# A nanobody against a helix-turn-helix protein

The starting design was a nanobody of 114 residues, set against a largely helical face of a helix-turn-helix domain-containing protein from Actinomycetes. All three of its binding loops (CDR1, CDR2 and CDR3) met the target, as did part of its framework.

Target sequence: MNSERLSGLGLEPVLTTSELAEYLGVHVQAIYDLRTDGRGPAGMRVGREIRYRVSDVIRWLDGIHESQAVPAFGGEA

Starting nanobody: QVQLQESGGGLVQAGGSLRLSCAASGSDVSKYPMGWYRQAPGKQREFVAISLLGRTNYAGSVKGRFTISRDNAKNTVYLQMNSLEPEDTAVYYCNVFRGLKFYWGQGTQVTVSA

Residues are numbered sequentially along each chain, without an antibody numbering scheme. Every structure and effect reported here came from a computed prediction, and none was measured.

CDR1 lay across the target's Glu22 to Gly25, with a salt bridge from the binder's Lys31 to the target's Glu22. CDR2 covered a nonpolar patch that included the target's Leu15, Val54, Val57 and Ile58. CDR3 reached from the target's Leu24 and Val26 to the helix bearing Trp60, Leu61, Ile64 and His65, and aromatic framework residues rested on Asp62 and His65 of that helix.

Each variant was made from the best design up to that point, called the parent sequence.

## CDR2 and the nonpolar patch

The first mutation to consider is arginine 55 to isoleucine, in CDR2, where the arginine had lain against the target's Glu12, Pro13 and Val54. It was predicted to help binding, and the variant became the parent sequence. The isoleucine gave up the target's Glu12, kept Pro13 and Val54, and reached Ile58. The arginine had formed no salt bridge with the glutamate, so a branched hydrocarbon probably suited these mostly nonpolar surroundings better than a long, charged side chain.

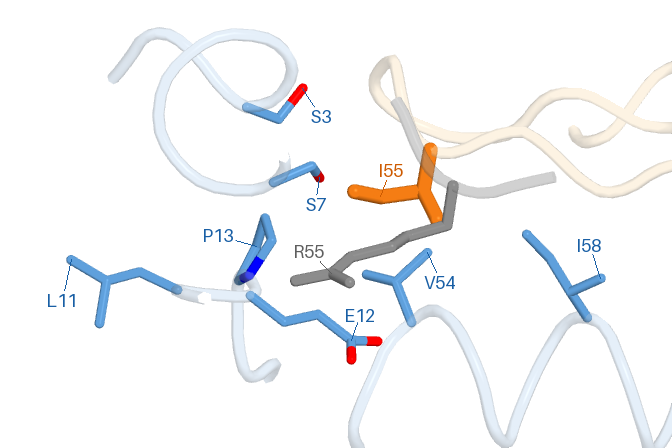
Arginine 55 to isoleucine, with the old side chain in gray, the new one in orange, and target residues including Glu12, Pro13, Val54 and Ile58 in blue. The close-ups each come from a single predicted structure, whose polar contacts are dashed; only those that persist from model to model count as bonds in the text.

The next variant combined tyrosine 32 to asparagine, in CDR1, with isoleucine 55 to valine. The tyrosine had covered the target's Tyr23, Leu24 and Gly25, and the isoleucine its Pro13, Val54 and Ile58. Grafting the pair onto the parent sequence loosened its modelled grip, and neither was kept. Valine retained the isoleucine's partners, whereas asparagine traded the ring's packing for a hydrogen bond to the backbone of the target's Tyr23. The lost aromatic surface seemed the likelier cause, although the mutations were not tested apart.

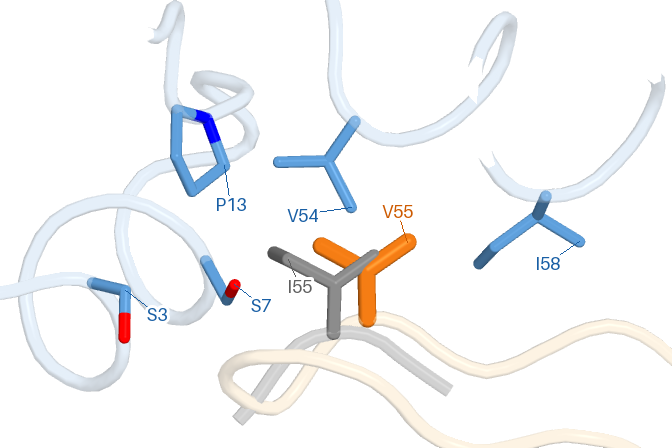
Isoleucine 55 to valine, shown with the target's Pro13, Val54 and Ile58.

Leucine 52 to tryptophan changed a CDR2 residue that had rested on the target's Val54, Val57 and Ile58. Given this mutation, binding was expected to improve, and it entered the parent sequence. The tryptophan held the same contacts and extended to the target's Leu15, Leu20, Tyr23 and Leu24. Its broad indole ring apparently filled nonpolar space between the helices that leucine could not span.

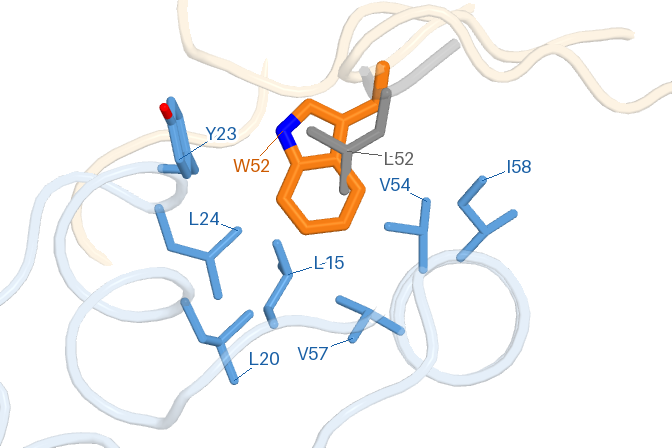
Leucine 52 to tryptophan, among the target's Leu15, Leu20, Tyr23, Leu24, Val54, Val57 and Ile58.

Leucine 53 to isoleucine came together with arginine 98 to lysine, in CDR3. The leucine had touched the target's Leu15, Tyr23 and Val54, while the arginine only grazed its Leu24. The computed effect on binding was positive, and both mutations were carried forward. The isoleucine kept the target's Leu15 and Tyr23 but left Val54, and the lysine remained as peripheral as the arginine. Nearby, the binder's Trp52 gained a hydrogen bond to the backbone of the target's Tyr23. A better seated tryptophan may explain the gain, but neither mutation could be credited alone.

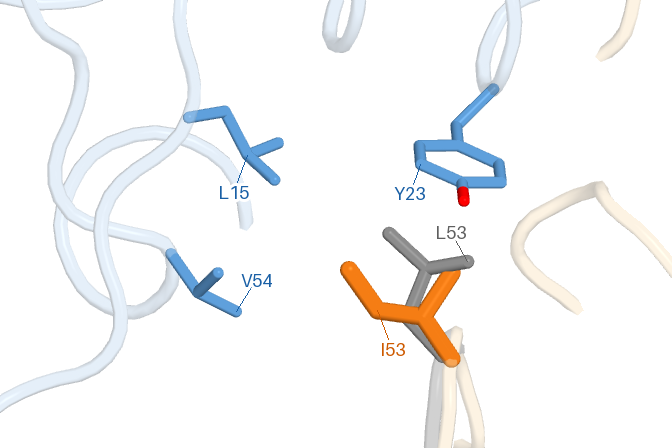
Leucine 53 to isoleucine, beside the target's Leu15, Tyr23 and Val54.

## The turns of CDR3 and CDR2

Leucine 100 to tyrosine altered a CDR3 residue that, in the parent sequence, lay against the target's Val26 and Leu34. The predicted verdict on binding was strongly unfavorable, and the leucine stayed. The tyrosine still met Val26 but lost Leu34. Its rigid ring and polar hydroxyl may have fitted this small aliphatic patch poorly.

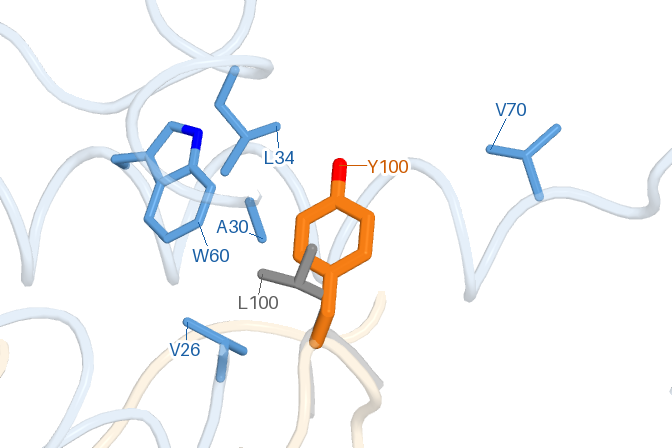
Leucine 100 to tyrosine, with target residues including Val26, Ala30 and Leu34.

Next comes lysine 101 to arginine, at a neighboring position that had made no lasting contact with the target. It was predicted to leave binding about the same, and the parent sequence was retained. The arginine found no steady partner either, so exchanging one positive side chain for another presumably changed little at the interface.

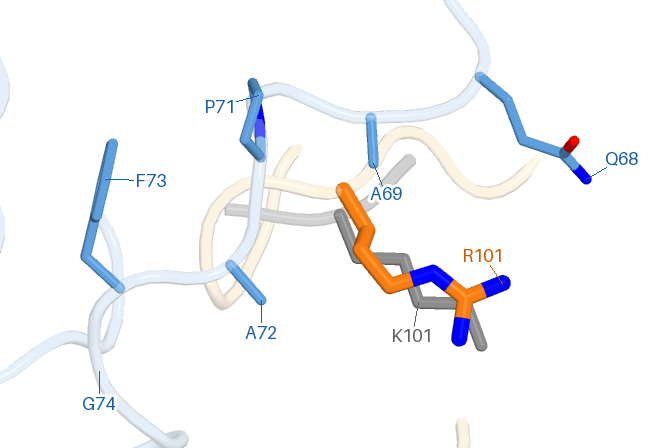
Lysine 101 to arginine, with target residues including Gln68, Pro71 and Phe73.

Glycine 54 to serine added a side chain where CDR2 had only brushed the target's Ser3. Introducing it into the parent sequence weakened the modelled hold on the target, and it was dropped. The serine made only a glancing contact with the target's Pro13, which did not explain the loss. Glycine permits backbone angles that other residues resist, and the loop may have needed that freedom.

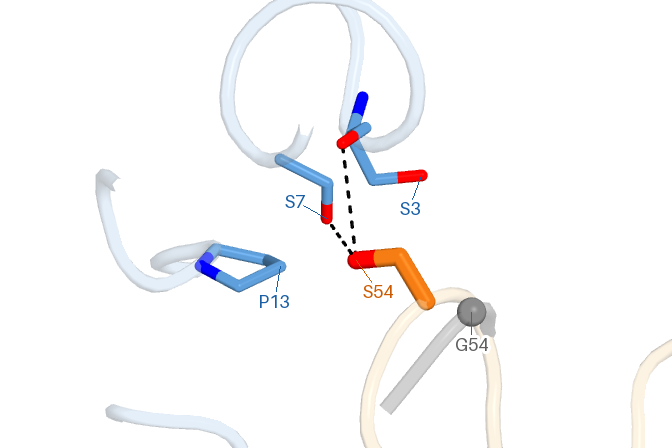
Glycine 54 to serine, with the earlier binder laid onto the new pose near the target's Ser3, Ser7 and Pro13.

Lysine 101 to valine returned to the CDR3 position that lacked a steady target partner. With this mutation, the expected binding was essentially unaltered, and the lysine remained. Valine likewise formed no persistent contact. Since it differed from lysine in both charge and shape, neither property appeared to matter much here.

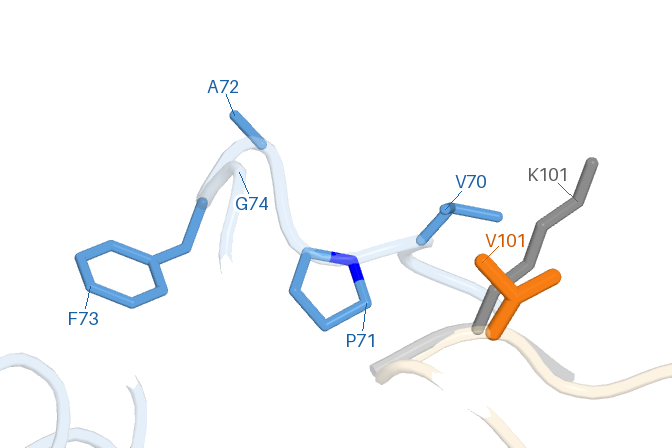
Lysine 101 to valine, shown with the target's Val70 to Gly74.

## CDR1 and CDR2 around the target's Tyr23 and Leu24

Tryptophan 52 to leucine and isoleucine 53 to leucine together restored two starting residues. The tryptophan had spanned the target's Leu15, Leu20, Tyr23, Leu24, Val54 and Val57 and bonded to the Tyr23 backbone, while the isoleucine touched Leu15 and Tyr23. The effect on predicted binding was negative, and the parent sequence stood. The binder's Leu53 kept the isoleucine's partners, but its Leu52 withdrew to the target's Val54, Val57 and Ile58, without the hydrogen bond. Taken with the earlier gain from tryptophan alone, this pointed to position 52 as the main cause.

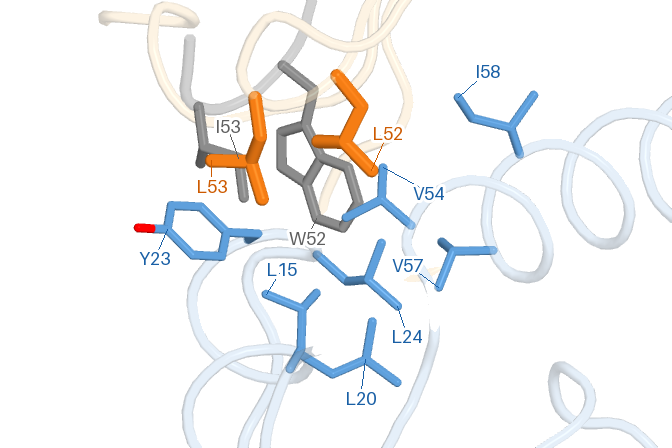
Tryptophan 52 to leucine and isoleucine 53 to leucine, with target residues including Leu15, Leu20, Tyr23 and Val54.

Tyrosine 32 to leucine replaced the CDR1 ring that lay over the target's Tyr23, Leu24 and Gly25. Here the computed verdict on binding was strongly unfavorable, and the tyrosine was kept. Leucine reached only Leu24. Both a polar and a nonpolar replacement had now appeared in poorer variants, suggesting that this site called for the breadth of a flat ring.

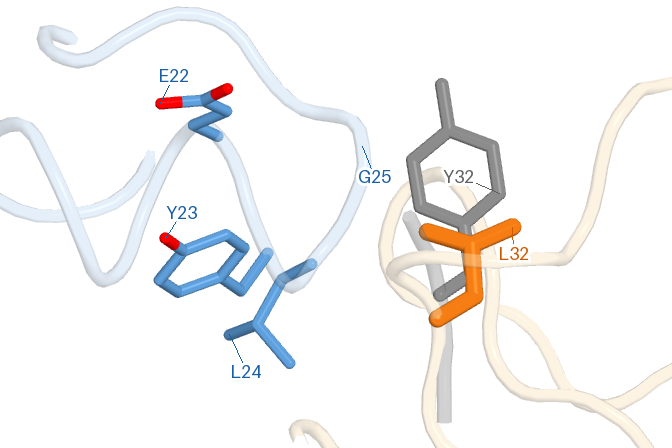
Tyrosine 32 to leucine, beside the target's Glu22, Tyr23, Leu24 and Gly25.

Consider next glycine 54 to leucine, at the CDR2 position that had skimmed the target's Ser3. It was predicted to hurt binding and was not adopted. The leucine found no stable contact, and hydrogen bonds disappeared elsewhere, from the binder's Tyr37 to the target's Asp62 and from the binder's Trp52 to the target's Tyr23 backbone. As with serine, a side chain here may have disturbed the loop while offering nothing in return.

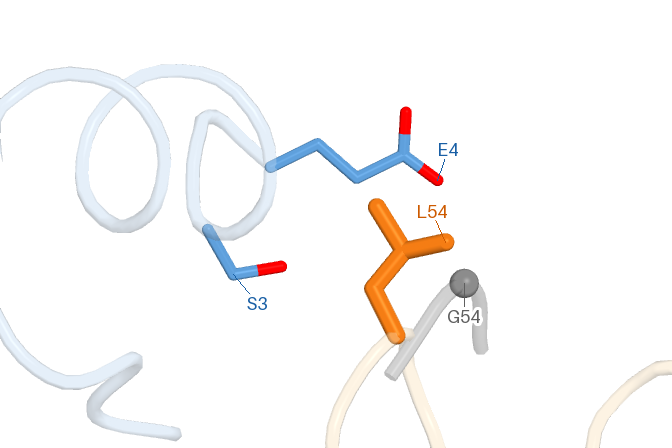
Glycine 54 to leucine, shown with the target's Ser3 and Glu4.

## Along the target's helix from Val54 to His65

Glycine 99 to tyrosine was paired with phenylalanine 102 to leucine, both in CDR3. The glycine had shared a backbone hydrogen bond with the target's Leu24, and the phenylalanine had lain on its Leu61, Ile64 and His65. Grafting both onto the parent sequence greatly loosened the predicted grip, and they were discarded. The variant could not be placed reliably on the target, so its contacts were unknown. Crowding at the backbone bond and loss of the phenylalanine ring were both plausible causes.

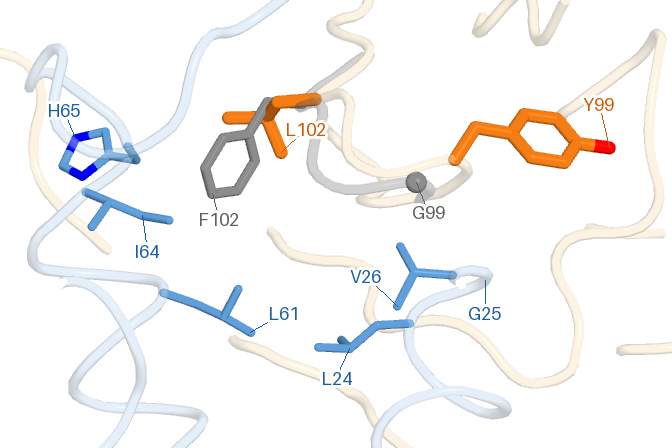
Glycine 99 to tyrosine and phenylalanine 102 to leucine, laid onto the earlier design's pose near the target's Leu24, Leu61, Ile64 and His65.

Proline 33 to arginine changed a CDR1 residue that sat against the target's Leu24 and Leu61. Given this mutation, the expected binding was greatly diminished, and the proline stayed. The arginine kept Leu61 and formed a salt bridge with the target's Asp62, but lost Leu24. The binder's Tyr37 lost its hydrogen bond to that aspartate. The binder's Trp52 also left the target's Leu15 and Leu20 and picked up Ile58, while the binder's Ile53 gained the target's Val54. The new charge pair apparently could not repay the disturbed packing.

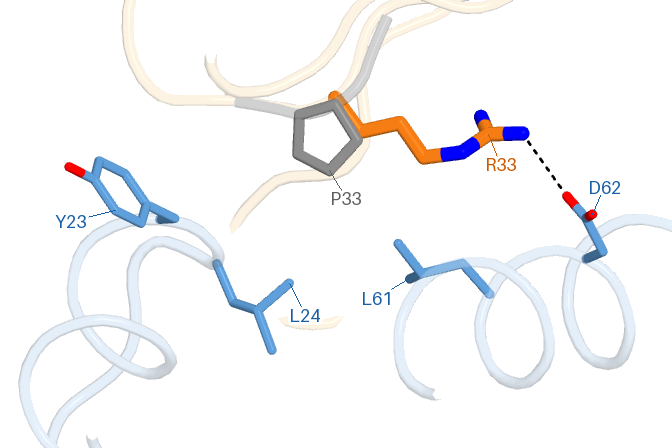
Proline 33 to arginine, among the target's Tyr23, Leu24, Leu61 and Asp62.

Phenylalanine 102 to valine, made alone, replaced the ring resting on the target's Leu61, Ile64 and His65. Its computed effect on binding was strongly negative, and the parent sequence was unchanged. No dependable arrangement of the complex emerged. A short, branched side chain probably could not cover the stretch of helix that the ring had spanned.

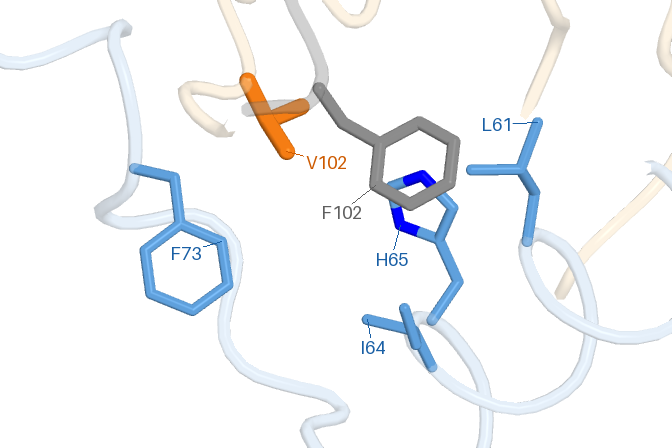
Phenylalanine 102 to valine, with the target's Leu61, Ile64, His65 and Phe73.

Leucine 100 to phenylalanine was combined with phenylalanine 102 to lysine. The leucine had touched the target's Val26 and Leu34, and the phenylalanine its Leu61, Ile64 and His65. For this pair, the predicted verdict on binding was strongly unfavorable, and neither was retained. The binder's Phe100 kept the leucine's partners and added the target's Ala30. Its Lys102 lay against the target's Ile64 and bonded to that residue's backbone, but lost Leu61 and His65. Elsewhere, the binder's Phe97 parted from the target's Trp60, while the binder's Trp52 and Ile53 gained the target's Ile58 and Val54, respectively. The valine result made position 102 the likelier culprit, though a cost from a ring at position 100 could not be excluded.

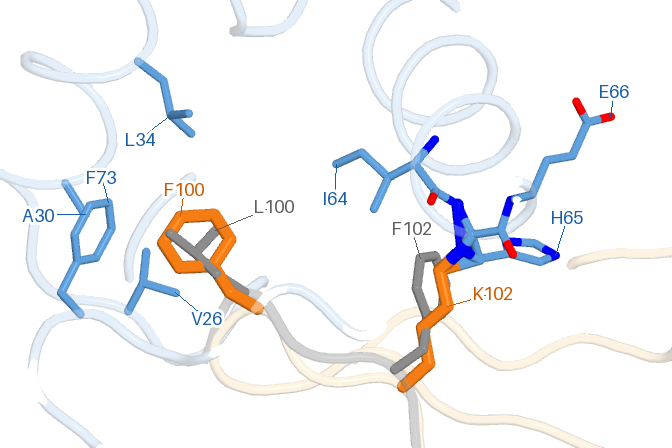
Leucine 100 to phenylalanine and phenylalanine 102 to lysine, with target residues including Val26, Ala30, Leu34, Ile64 and His65.

Take now isoleucine 53 to tyrosine together with isoleucine 55 to aspartate. The first isoleucine had met the target's Leu15 and Tyr23, and the second its Val54. The pair was predicted to harm binding severely and was set aside. The binder's position was too uncertain to yield contacts. A carboxylate would be costly to bury against nonpolar residues, and the tyrosine might have crowded its neighbors, but their contributions could not be separated.

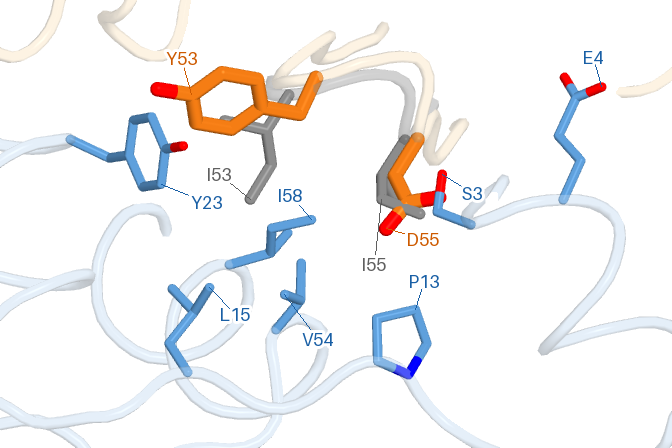
Isoleucine 53 to tyrosine and isoleucine 55 to aspartate, laid onto the earlier design's pose near the target's Pro13, Leu15, Tyr23 and Val54.

## The interface as a whole

The best design carried arginine 55 to isoleucine, leucine 52 to tryptophan, leucine 53 to isoleucine and arginine 98 to lysine. Its predicted binding was far better than that of the starting nanobody, and its interface was modelled with confidence.

Final nanobody: QVQLQESGGGLVQAGGSLRLSCAASGSDVSKYPMGWYRQAPGKQREFVAISWIGITNYAGSVKGRFTISRDNAKNTVYLQMNSLEPEDTAVYYCNVFKGLKFYWGQGTQVTVSA

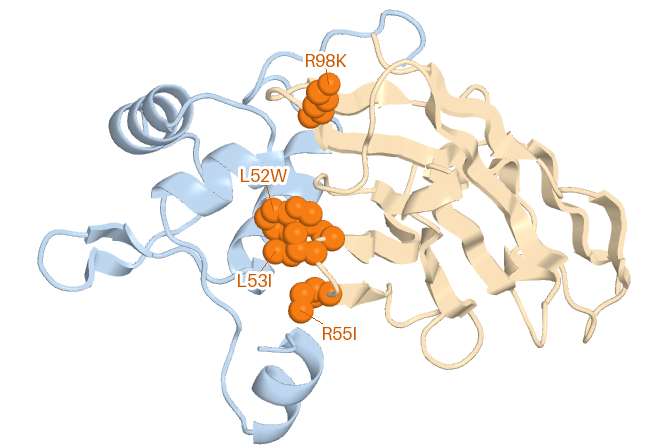
The whole final complex, with the target in pale blue, the binder in pale orange, and the side chains that differ from the start as orange spheres.

The predictions favored a binder that covered this target's nonpolar face with closely fitting side chains. In CDR2, that meant tryptophan at position 52, reaching between the helices, with isoleucines at 53 and 55 and glycine at 54. In CDR1, it meant the tyrosine ring at 32 and the compact proline at 33. In CDR3, it meant leucine at 100 and phenylalanine at 102, the latter lying along the target's Leu61, Ile64 and His65. The binder's Gly99 supplied a backbone hydrogen bond, and its Lys31, Phe97 and framework aromatics added contacts, though none of these was tested alone. Position 101 tolerated both replacements tried.

The predictions argued against shrinking the binder's aromatic residues at 32, 52 and 102, adding a side chain at 54, or placing tyrosine at 100. They also disfavored variants that put charge into nonpolar contacts, even when it brought a new salt bridge or hydrogen bond.